The starting design is an 89-residue minibinder that lays three strands and their loops against a helix and a strand of its target, a bacterial HTH asnC-type domain-containing protein.

Target sequence: MTSTPPLSVDSFDRKILDIVQHSNRATSDTIADQVGLSPAAVQRRLKRMRAQGVIQADISVVNPKAVGQTMTFVVQVTLERERVDLMHNFKKEMTANRSVQQCYYVTGSSDFILIVTAADMEGYDKFTREAFFDNANIKSFQTNVVMDNVKVGLTIPIDDQ

Starting binder: MKVTIEIRRRYSEKLKKVYISLQVKDENGKMIGFFEEAFEEGEEKEFQIPLRGEDLVITVTASSAEELAEKAKEALKERGIEAEVEILN

Computed backbone of the complex, before any changes:
């Protein structure tokens, strides 16, 4: 008897994922040669993994400075109250905000950590006015300016087997 | 060595807090440190002044931008660092 399987990846899936997380432009033919499958099998596995959410997105990584987003900020946010509805609203607002590149609900002394991009300090000040100063549930926030993007990426370790 | 410190003060009516930020720039205008803290009205706060190139953090206690500017300049002078401090609103 078979039920809907959980999200699981086999050894071939792992090899395919490791390739595409570094080079999304790799062709099915190229992947197939590297992992020992037919191109059709690679295509079916990619389609399945996208449909199942194993592959969450196919995107390009843009250099922020090339498009005028010259500053990056690490922001720690503490909420005044942790009611479920207020937490949901904050998450929704951060998800919709174009300046917020990443938002994490975290353990520790702060409730959220944000990665924010802006063109300059004036752009960041405008962001904080709109996102934080106008929000009564924000208790406080702290800002660190990123001095150097030492390593920025979304790749994860995908070990064989 | 010589640095420039810009101190900015921003009041949030809704948060009822003053946010004081401190930006340190080297002789070439490159930012080498940044610090921003909020405190409630009337609060004395400990401020950390990072100088990235010197691998150094100077700690001062102040309750206003004006006091912060004075103490920061004095503390840096004791370490042989000449600072010009501006307060922006």
């Amino acid at each position: 008897m078979t039920s809907t399987p959980p999200l699981s990846v086999d050894s071939f899936d792992r090899k395919i994922l490791d390739i595409v997380q570094h080079s999304n432009r790799a062709t099915s033919d190229t992947i197939a040669d590297q992992v020992g499958l037919s191109p059709a099998a690679v295509q079916r596995r990619l389609k399945r993994m996208r449909a199942q959410g194993v592959i969450q997105a196919d995107i390009s990584v843009v250099n922020p400075k090339a498009v005028g987003q010259t500053m990056t900020f690490v922001v720690q946010v503490t909420l005044e109250r942790e009611r479920v509805d207020l937490m949901h609203n904050f998450k929704k607002e951060m998800t919709a905000n174009r300046s917020v590149q990443q938002c994490y609900y975290v353990t520790g002394s702060s409730d959220f950590i944000l990665i924010v991009t802006a063109a300059d300090m004036e752009g960041y000040d405008k962001f904080t006015r709109e996102a934080f100063f106008d929000n009564a549930n924000i208790k406080s926030f702290q800002t660190n300016v990123v001095m150097d993007n030492v390593k920025v990426g979304l790749t994860i370790p995908i070990d064989d087997q | 060595m010589k640095v420039t410190i810009e101190i900015r003060r921003r009041y949030s009516e809704k948060l009822k807090k003053v946010y004081i930020s401190l930006q340190v720039k080297d002789e070439n205008g490159k930012m080498i440190g940044f610090f921003e803290e909020a405190f409630e009205e009337g609060e004395e706060k400990e401020f950390q002044i990072p100088l990235r190139g010197e691998d150094l953090v100077i700690t001062v206690t102040a309750s206003s931008a004006e006091e912060l500017a004075e103490k920061a300049k004095e503390a840096l002078k004791e370490r042989g660092i000449e600072a010009e401090v501006e307060i922006l609103n």

Binder R8 and R10 form salt bridges with target D125, while binder R10, S12, K14, L15 and Y19 gather around target F133. Binder F34 rests against target M121, T143 and V145. Every structure and binding outcome here comes from computation, not measurement. Substitutions always refer to the binder, and each variant is built on and compared with the current lead, initially this design.

## Variant 1

Q: Binder K14 touches target F133 and D134, K17 hydrogen-bonds to the backbone of target K139, and Y19 lies against target F133 and F141. What does K14H+K17Q+Y19E do?

A: Computed binding goes down, and no reliable pose emerges. A carboxylate beside two phenylalanines may be costly, but the three effects cannot be separated.

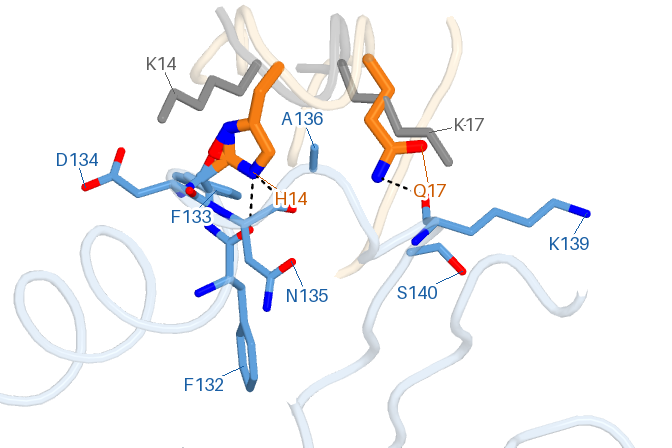
K14H and K17Q near target F133, D134 and K139, with old side chains gray, new ones orange and target residues blue. The close-ups each come from a single predicted structure, whose polar contacts are dashed; the discussion ignores those that don't recur across predictions.

## Variant 2

Q: R8E+K14Q+Y19I alters the same contacts of binder K14 and Y19, plus a salt bridge to target D125. What follows?

A: The modelled interface deteriorates, leaving the binder's placement uncertain. Repulsion between the new glutamate and target D125 is one possible cause.

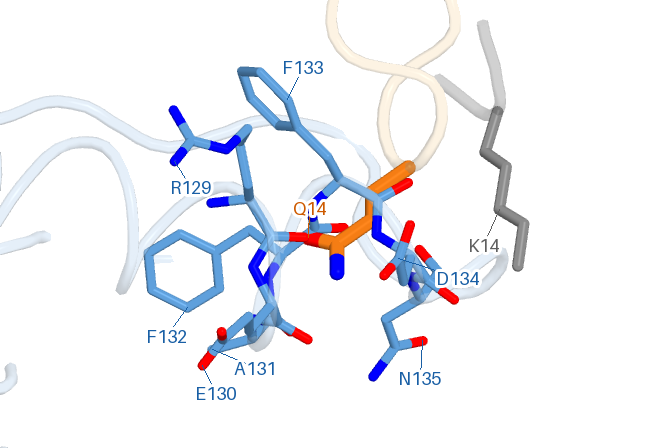
K14Q laid onto the earlier design's pose, near target F133 and D134.

## Variant 3

Q: How does K14Y+K17D+Y19I fare, replacing residues that touch target F133, D134, K139 and F141?

A: Computed binding falls, with no dependable pose. Aspartate probably cannot replace lysine as a hydrogen-bond donor to the target backbone, though the other substitutions may matter too.

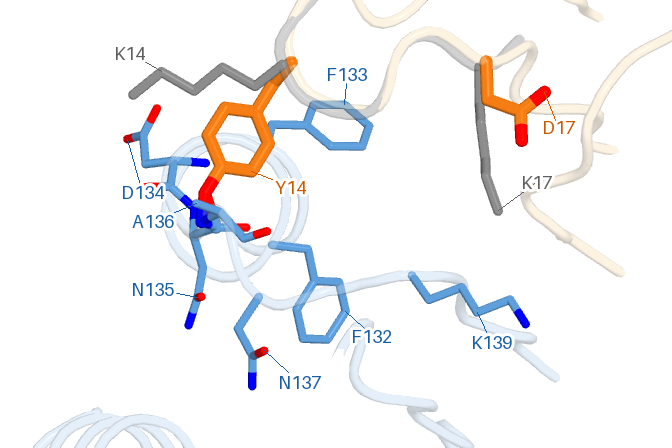
K14Y and K17D near target F133, D134 and K139.

## Variant 4

Q: Binder L15 sits in a loop against target F133 and I138. What does L15T do?

A: Computed binding goes up, and this becomes the current lead. T15 touches target A136, and binder K17 gains packing against target K139. A smaller, more polar side chain may fit better beside this target loop.

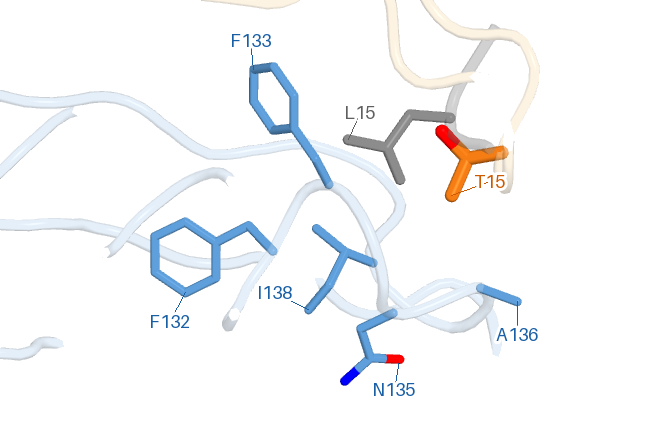
L15T beside target F133, A136 and I138.

## Variant 5

Q: Binder K17 now pairs with target E80 and bonds to the target backbone at I138 and K139. In the third strand, binder F34 contacts target M121, T143 and V145, while F35 grazes target T143. What about K17Y+F34L+F35V?

A: The modelled interface deteriorates sharply, and no pose is trustworthy. Losing the lysine's charge or the F34 ring could each contribute.

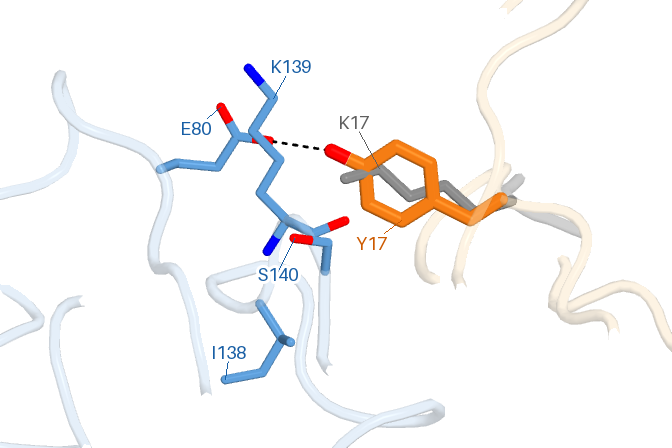
K17Y near target E80, I138 and K139.

## Variant 6

Q: Binder S12 bonds to the backbone of target F133, T15 touches target A136, and F34 covers the patch around target M121. What comes of S12N+T15F+F34Y?

A: Computed binding drops steeply, without a credible pose. All three side chains grow, so crowding is plausible, and tyrosine adds a hydroxyl at a largely nonpolar patch.

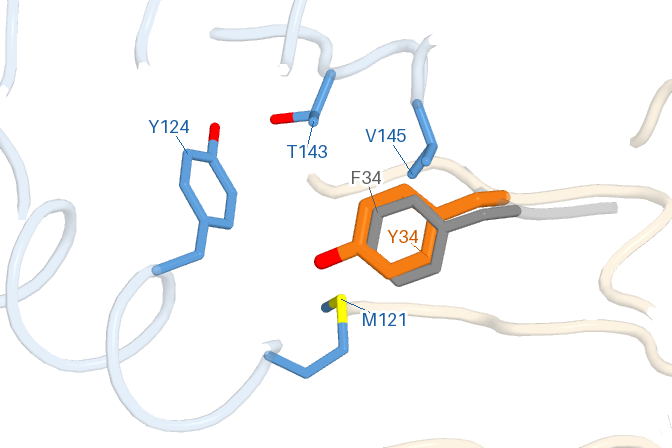
F34Y near target M121, T143 and V145.

## Variant 7

Q: Binder R10 engages target D125, T128 and F133, Y11 brushes target F133, and K17 reaches target E80, I138 and K139. What does R10D+Y11S+K17Y bring?

A: Computed binding goes far down, and the placement is unresolved. Aspartate at binder position 10 probably turns attraction to target D125 into repulsion, while tyrosine cannot keep the salt bridge to target E80.

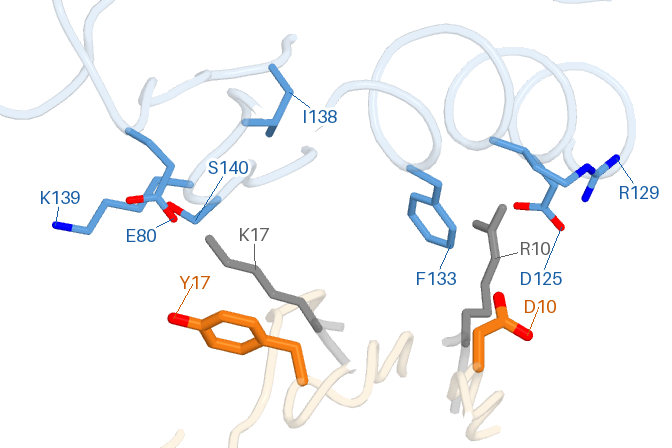
R10D and K17Y laid onto the earlier design's pose, near target E80, D125, F133 and K139.

## Variant 8

Q: Binder T15 touches target A136, E36 lies on target F141 near the like-charged D125, and A38 skims target S140 and F141. How does T15Y+E36F+A38L fare?

A: The modelled interface deteriorates greatly, with no reliable pose to inspect. Any relief of charge repulsion may be outweighed by the added bulk.

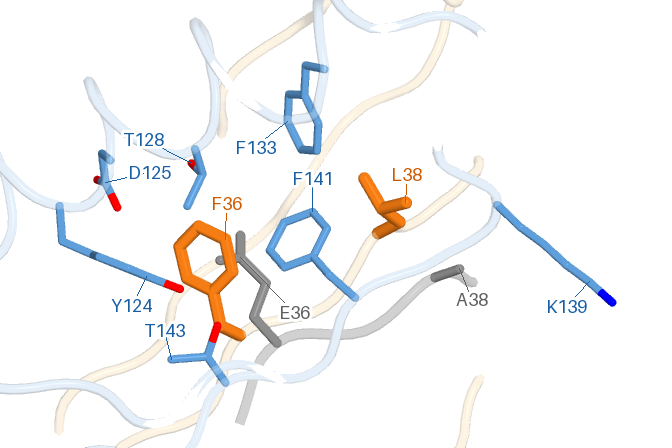
E36F and A38L near target D125, F133 and F141.

## Variant 9

Q: Binder Y19, in the second strand, contacts target F133 and F141. Binder E40 in the third strand and E74 in the helix have no consistent target partner. What does Y19S+E40P+E74K do?

A: The modelled interface improves greatly, and all three substitutions enter the current lead. S19 touches only target F133, P40 grazes target K139, and K74 has no consistent partner. Binder S12 and T15 gain hydrogen bonds to target D134 and the F133 backbone respectively, while binder K17 releases target E80 and K139. Removing the tyrosine ring may let the binder settle closer, but no substitution is isolated.

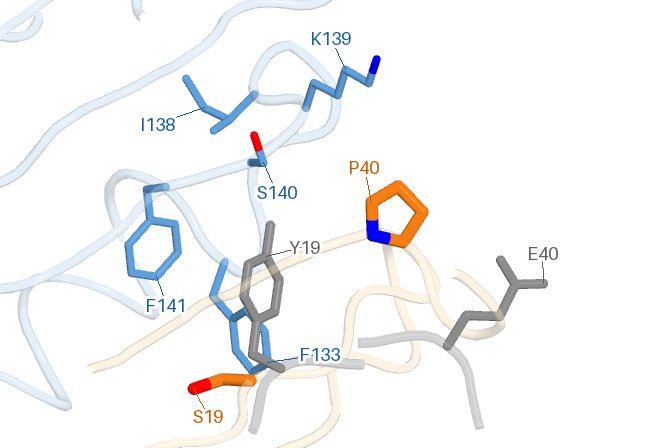
Y19S and E40P near target F133, K139 and F141.

## Variant 10

Q: Binder S19 touches target F133, and E37 bonds to target Q142. Binder A38 now nestles against target F133 and F141, pairing backbones with the latter. What follows from S19Y+E37D+A38G?

A: Computed binding falls sharply. Y19 regains target F141, but D37 and G38 hardly reach the target, and binder K17 loses target F133. The restored ring and flexible glycine may together disrupt the strand pairing.

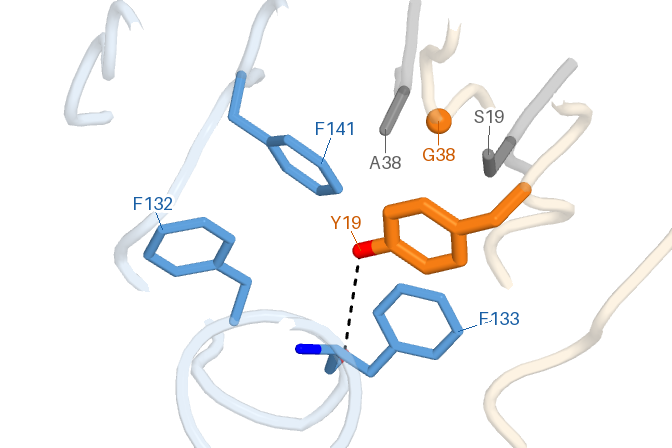
A38G and S19Y near target F133 and F141.

## Variant 11

Q: Binder K14 rests on target D134, I32 grazes target M147, and E37 hydrogen-bonds to target Q142. What is the effect of K14Q+I32V+E37N?

A: Computed binding rises, making this the current lead. Each position keeps its partner, although N37 touches target Q142 without the hydrogen bond. The contacts do not explain the gain.

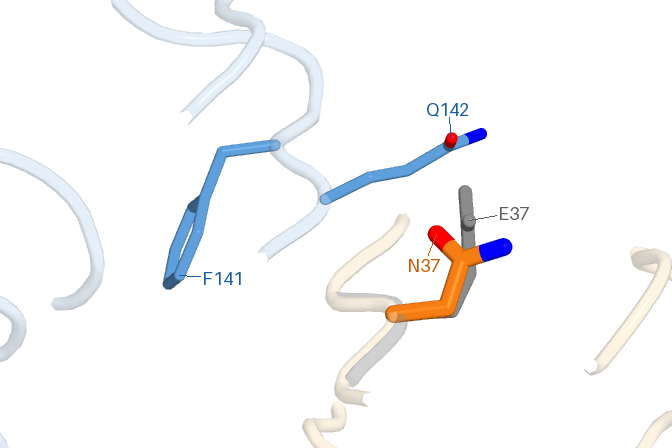
E37N beside target F141 and Q142.

## Variant 12

Q: Binder V18 scarcely meets target F133, while binder F35 and N37 both lie against target Q142. What does V18I+F35Y+N37Y do?

A: The modelled interface deteriorates. Both tyrosines hydrogen-bond to target Q142, but binder R10 loses packing on target D125, and E36 loses a bond to target T143. The local gains may compromise the fit elsewhere.

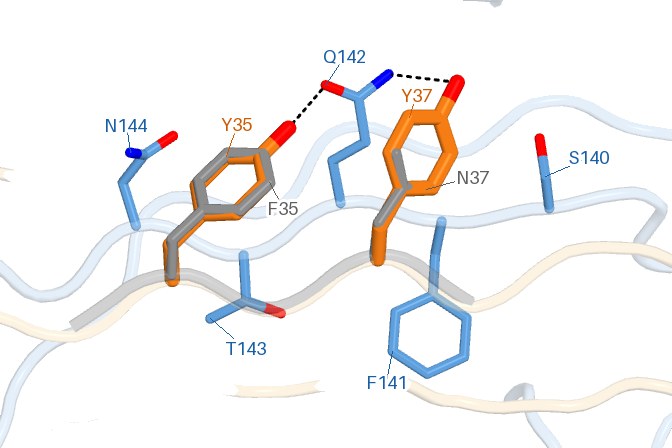
F35Y and N37Y near target Q142 and N144.

## Variant 13

Q: What happens with N37Y alone, at the position touching target Q142?

A: Computed binding goes down. Y37 contacts target F141 and Q142, and binder F34 gains a backbone bond with target V145, but R10 loses packing and a backbone hydrogen bond at target D125. The larger ring may tilt the binder away from the target helix.

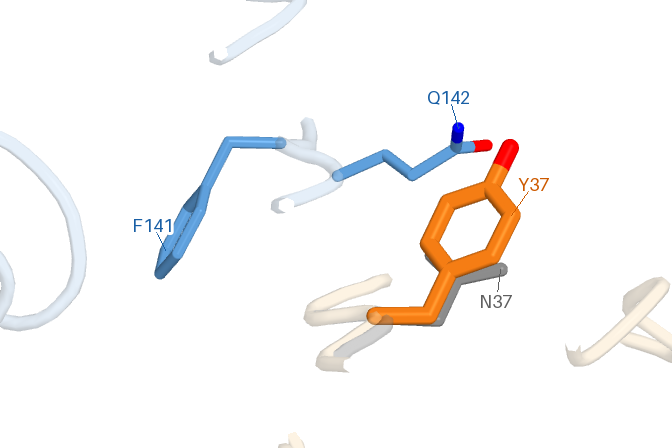
N37Y beside target F141 and Q142.

## Variant 14

Q: Binder F35 and N37 contact target Q142, and F39 lightly touches target K139 and S140. How does F35Y+N37Y+F39Y fare?

A: There is a large fall in computed binding. Y35 bonds to target Q142, Y37 lies against it, and Y39 stays peripheral. Binder S12 loses its bond to target F133, and P40 its packing on target K139. N37Y probably contributes, but the contacts do not explain the size of the fall.

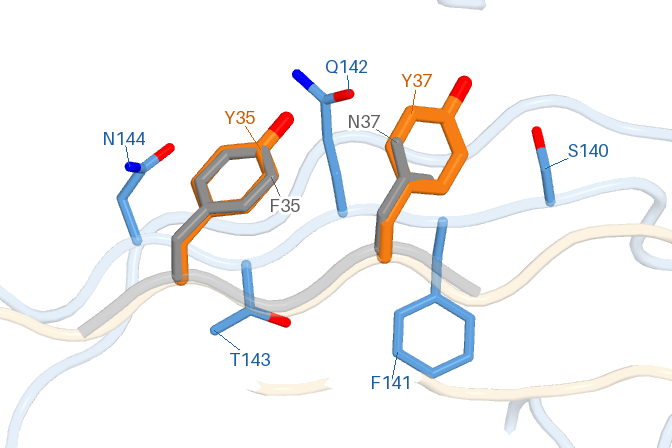
F35Y and N37Y along target S140 to N144.

## Variant 15

Q: Binder V32 only brushes target M147. What does V32L change?

A: Computed binding holds about level, so the current lead stays. L32 remains marginal, which probably explains the tolerance, and a new hydrogen bond from binder N37 to target Q142 brings no evident benefit.

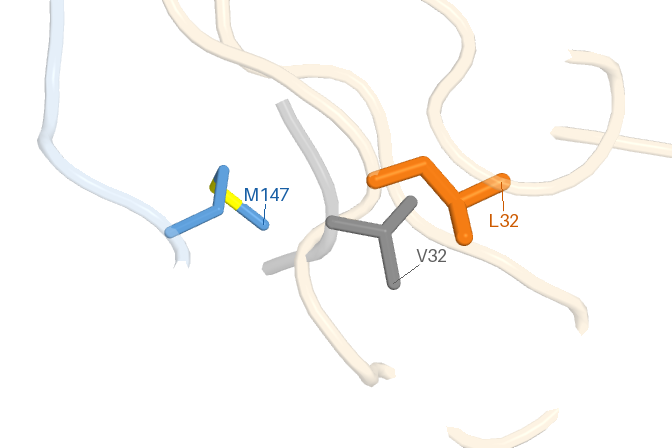
V32L beside target M147.

## Variant 16

Q: Binder Q14 touches target D134, E36 contacts target F141 and bonds to T143, and binder R52 grazes target M147. What comes of Q14H+E36Q+R52V?

A: The modelled interface deteriorates. Q36 keeps the hydrogen bonds and V52 settles on target M147, but H14 hardly reaches target D134. Binder R8 and R10 both lose contacts with target D125, suggesting a shift away from the helix that cannot be assigned to one substitution.

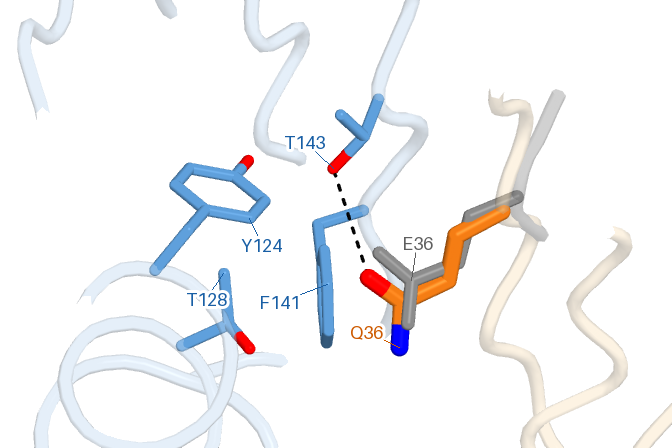
E36Q near target Y124, F141 and T143.

## Variant 17

Q: Binder R8 pairs with target D125, R10 engages target D125, T128 and F133, and F35 touches target Q142. What does R8M+R10K+F35Y do?

A: The modelled interface is about as good as before, and the current lead is retained. M8 has no steady partner, but K10 forms a salt bridge with target D125 and still meets target F133. Y35 adds contact with target N144. One positive charge near target D125 may suffice.

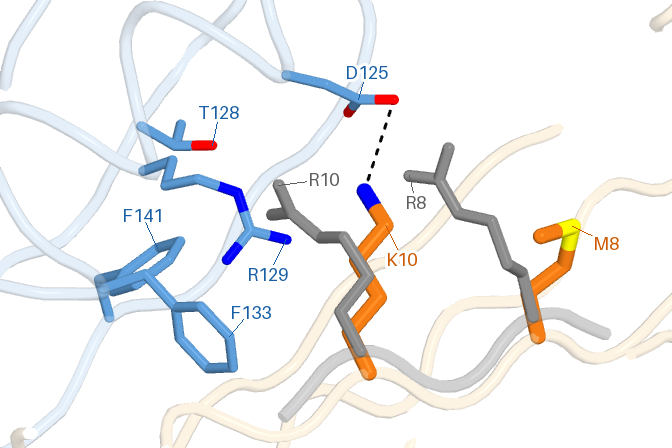
R10K and R8M near target D125, T128 and F133.

## Variant 18

Q: Binder R10 contacts the target helix, K17 bonds to the target backbone at F133, N135 and I138, and binder E36 pairs backbones with target T143. What follows from R10D+K17L+E36P?

A: Computed binding plunges, and no dependable pose remains. Each substitution could contribute: aspartate may repel target D125, leucine's side chain cannot donate hydrogen bonds, and proline lacks the backbone NH used in strand pairing.

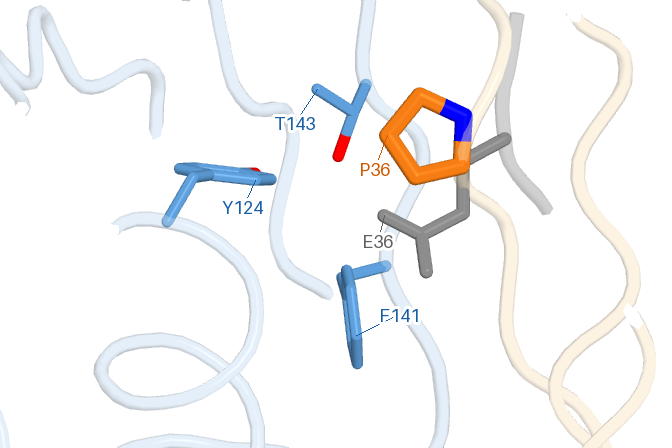
E36P laid onto the earlier design's pose, near target Y124, F141 and T143.

## The resulting design

The best design is variant 11, which combines L15T, Y19S+E40P+E74K and K14Q+I32V+E37N. Its interface is confidently modelled, and its computed binding is far above that of the start.

Final sequence: MKVTIEIRRRYSEQTKKVSISLQVKDENGKMVGFFENAFPEGEEKEFQIPLRGEDLVITVTASSAEELAEKAKKALKERGIEAEVEILN

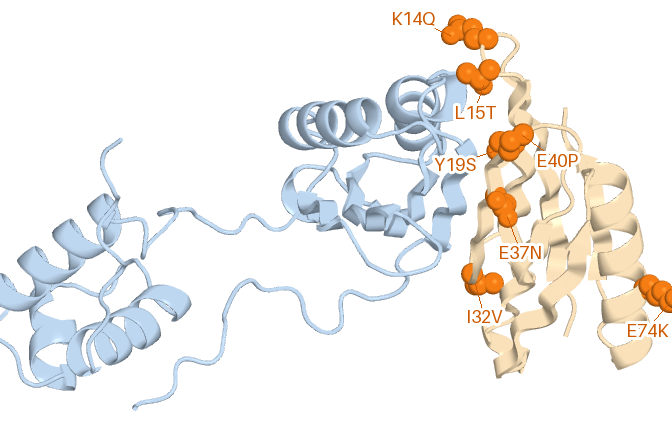
The whole final complex, with the target pale blue, the binder pale orange and side chains that differ from the start as orange spheres.

## What this target wants

The predictions favor surrounding target F133 and the adjoining loop with small polar residues: binder S12, T15 and S19. Binder K17 adds a long hydrogen-bond donor that reaches the target backbone. Among these, only threonine at position 15 is shown to help on its own. Near target D125, they favor a positive charge, supplied by binder R8 and R10 or, about equally well in one combination, by K10.

They also favor pairing the binder's third strand with the target's strand, through backbone bonds from binder E36 and A38 to target T143 and F141. A small side chain at binder position 38 and a modest one at 37 appear to suit this close approach, while binder F34 covers target M121, T143 and V145 with a nonpolar ring.

The predictions disfavor tyrosine at binder position 37. Less directly, combined substitutions argue against acidic residues at binder positions 8, 10 and 17, large rings at 15 and 19, proline at 36, and glycine or leucine at 38. Extra contacts along the target strand do not raise computed binding when they come with lost contacts on the target helix.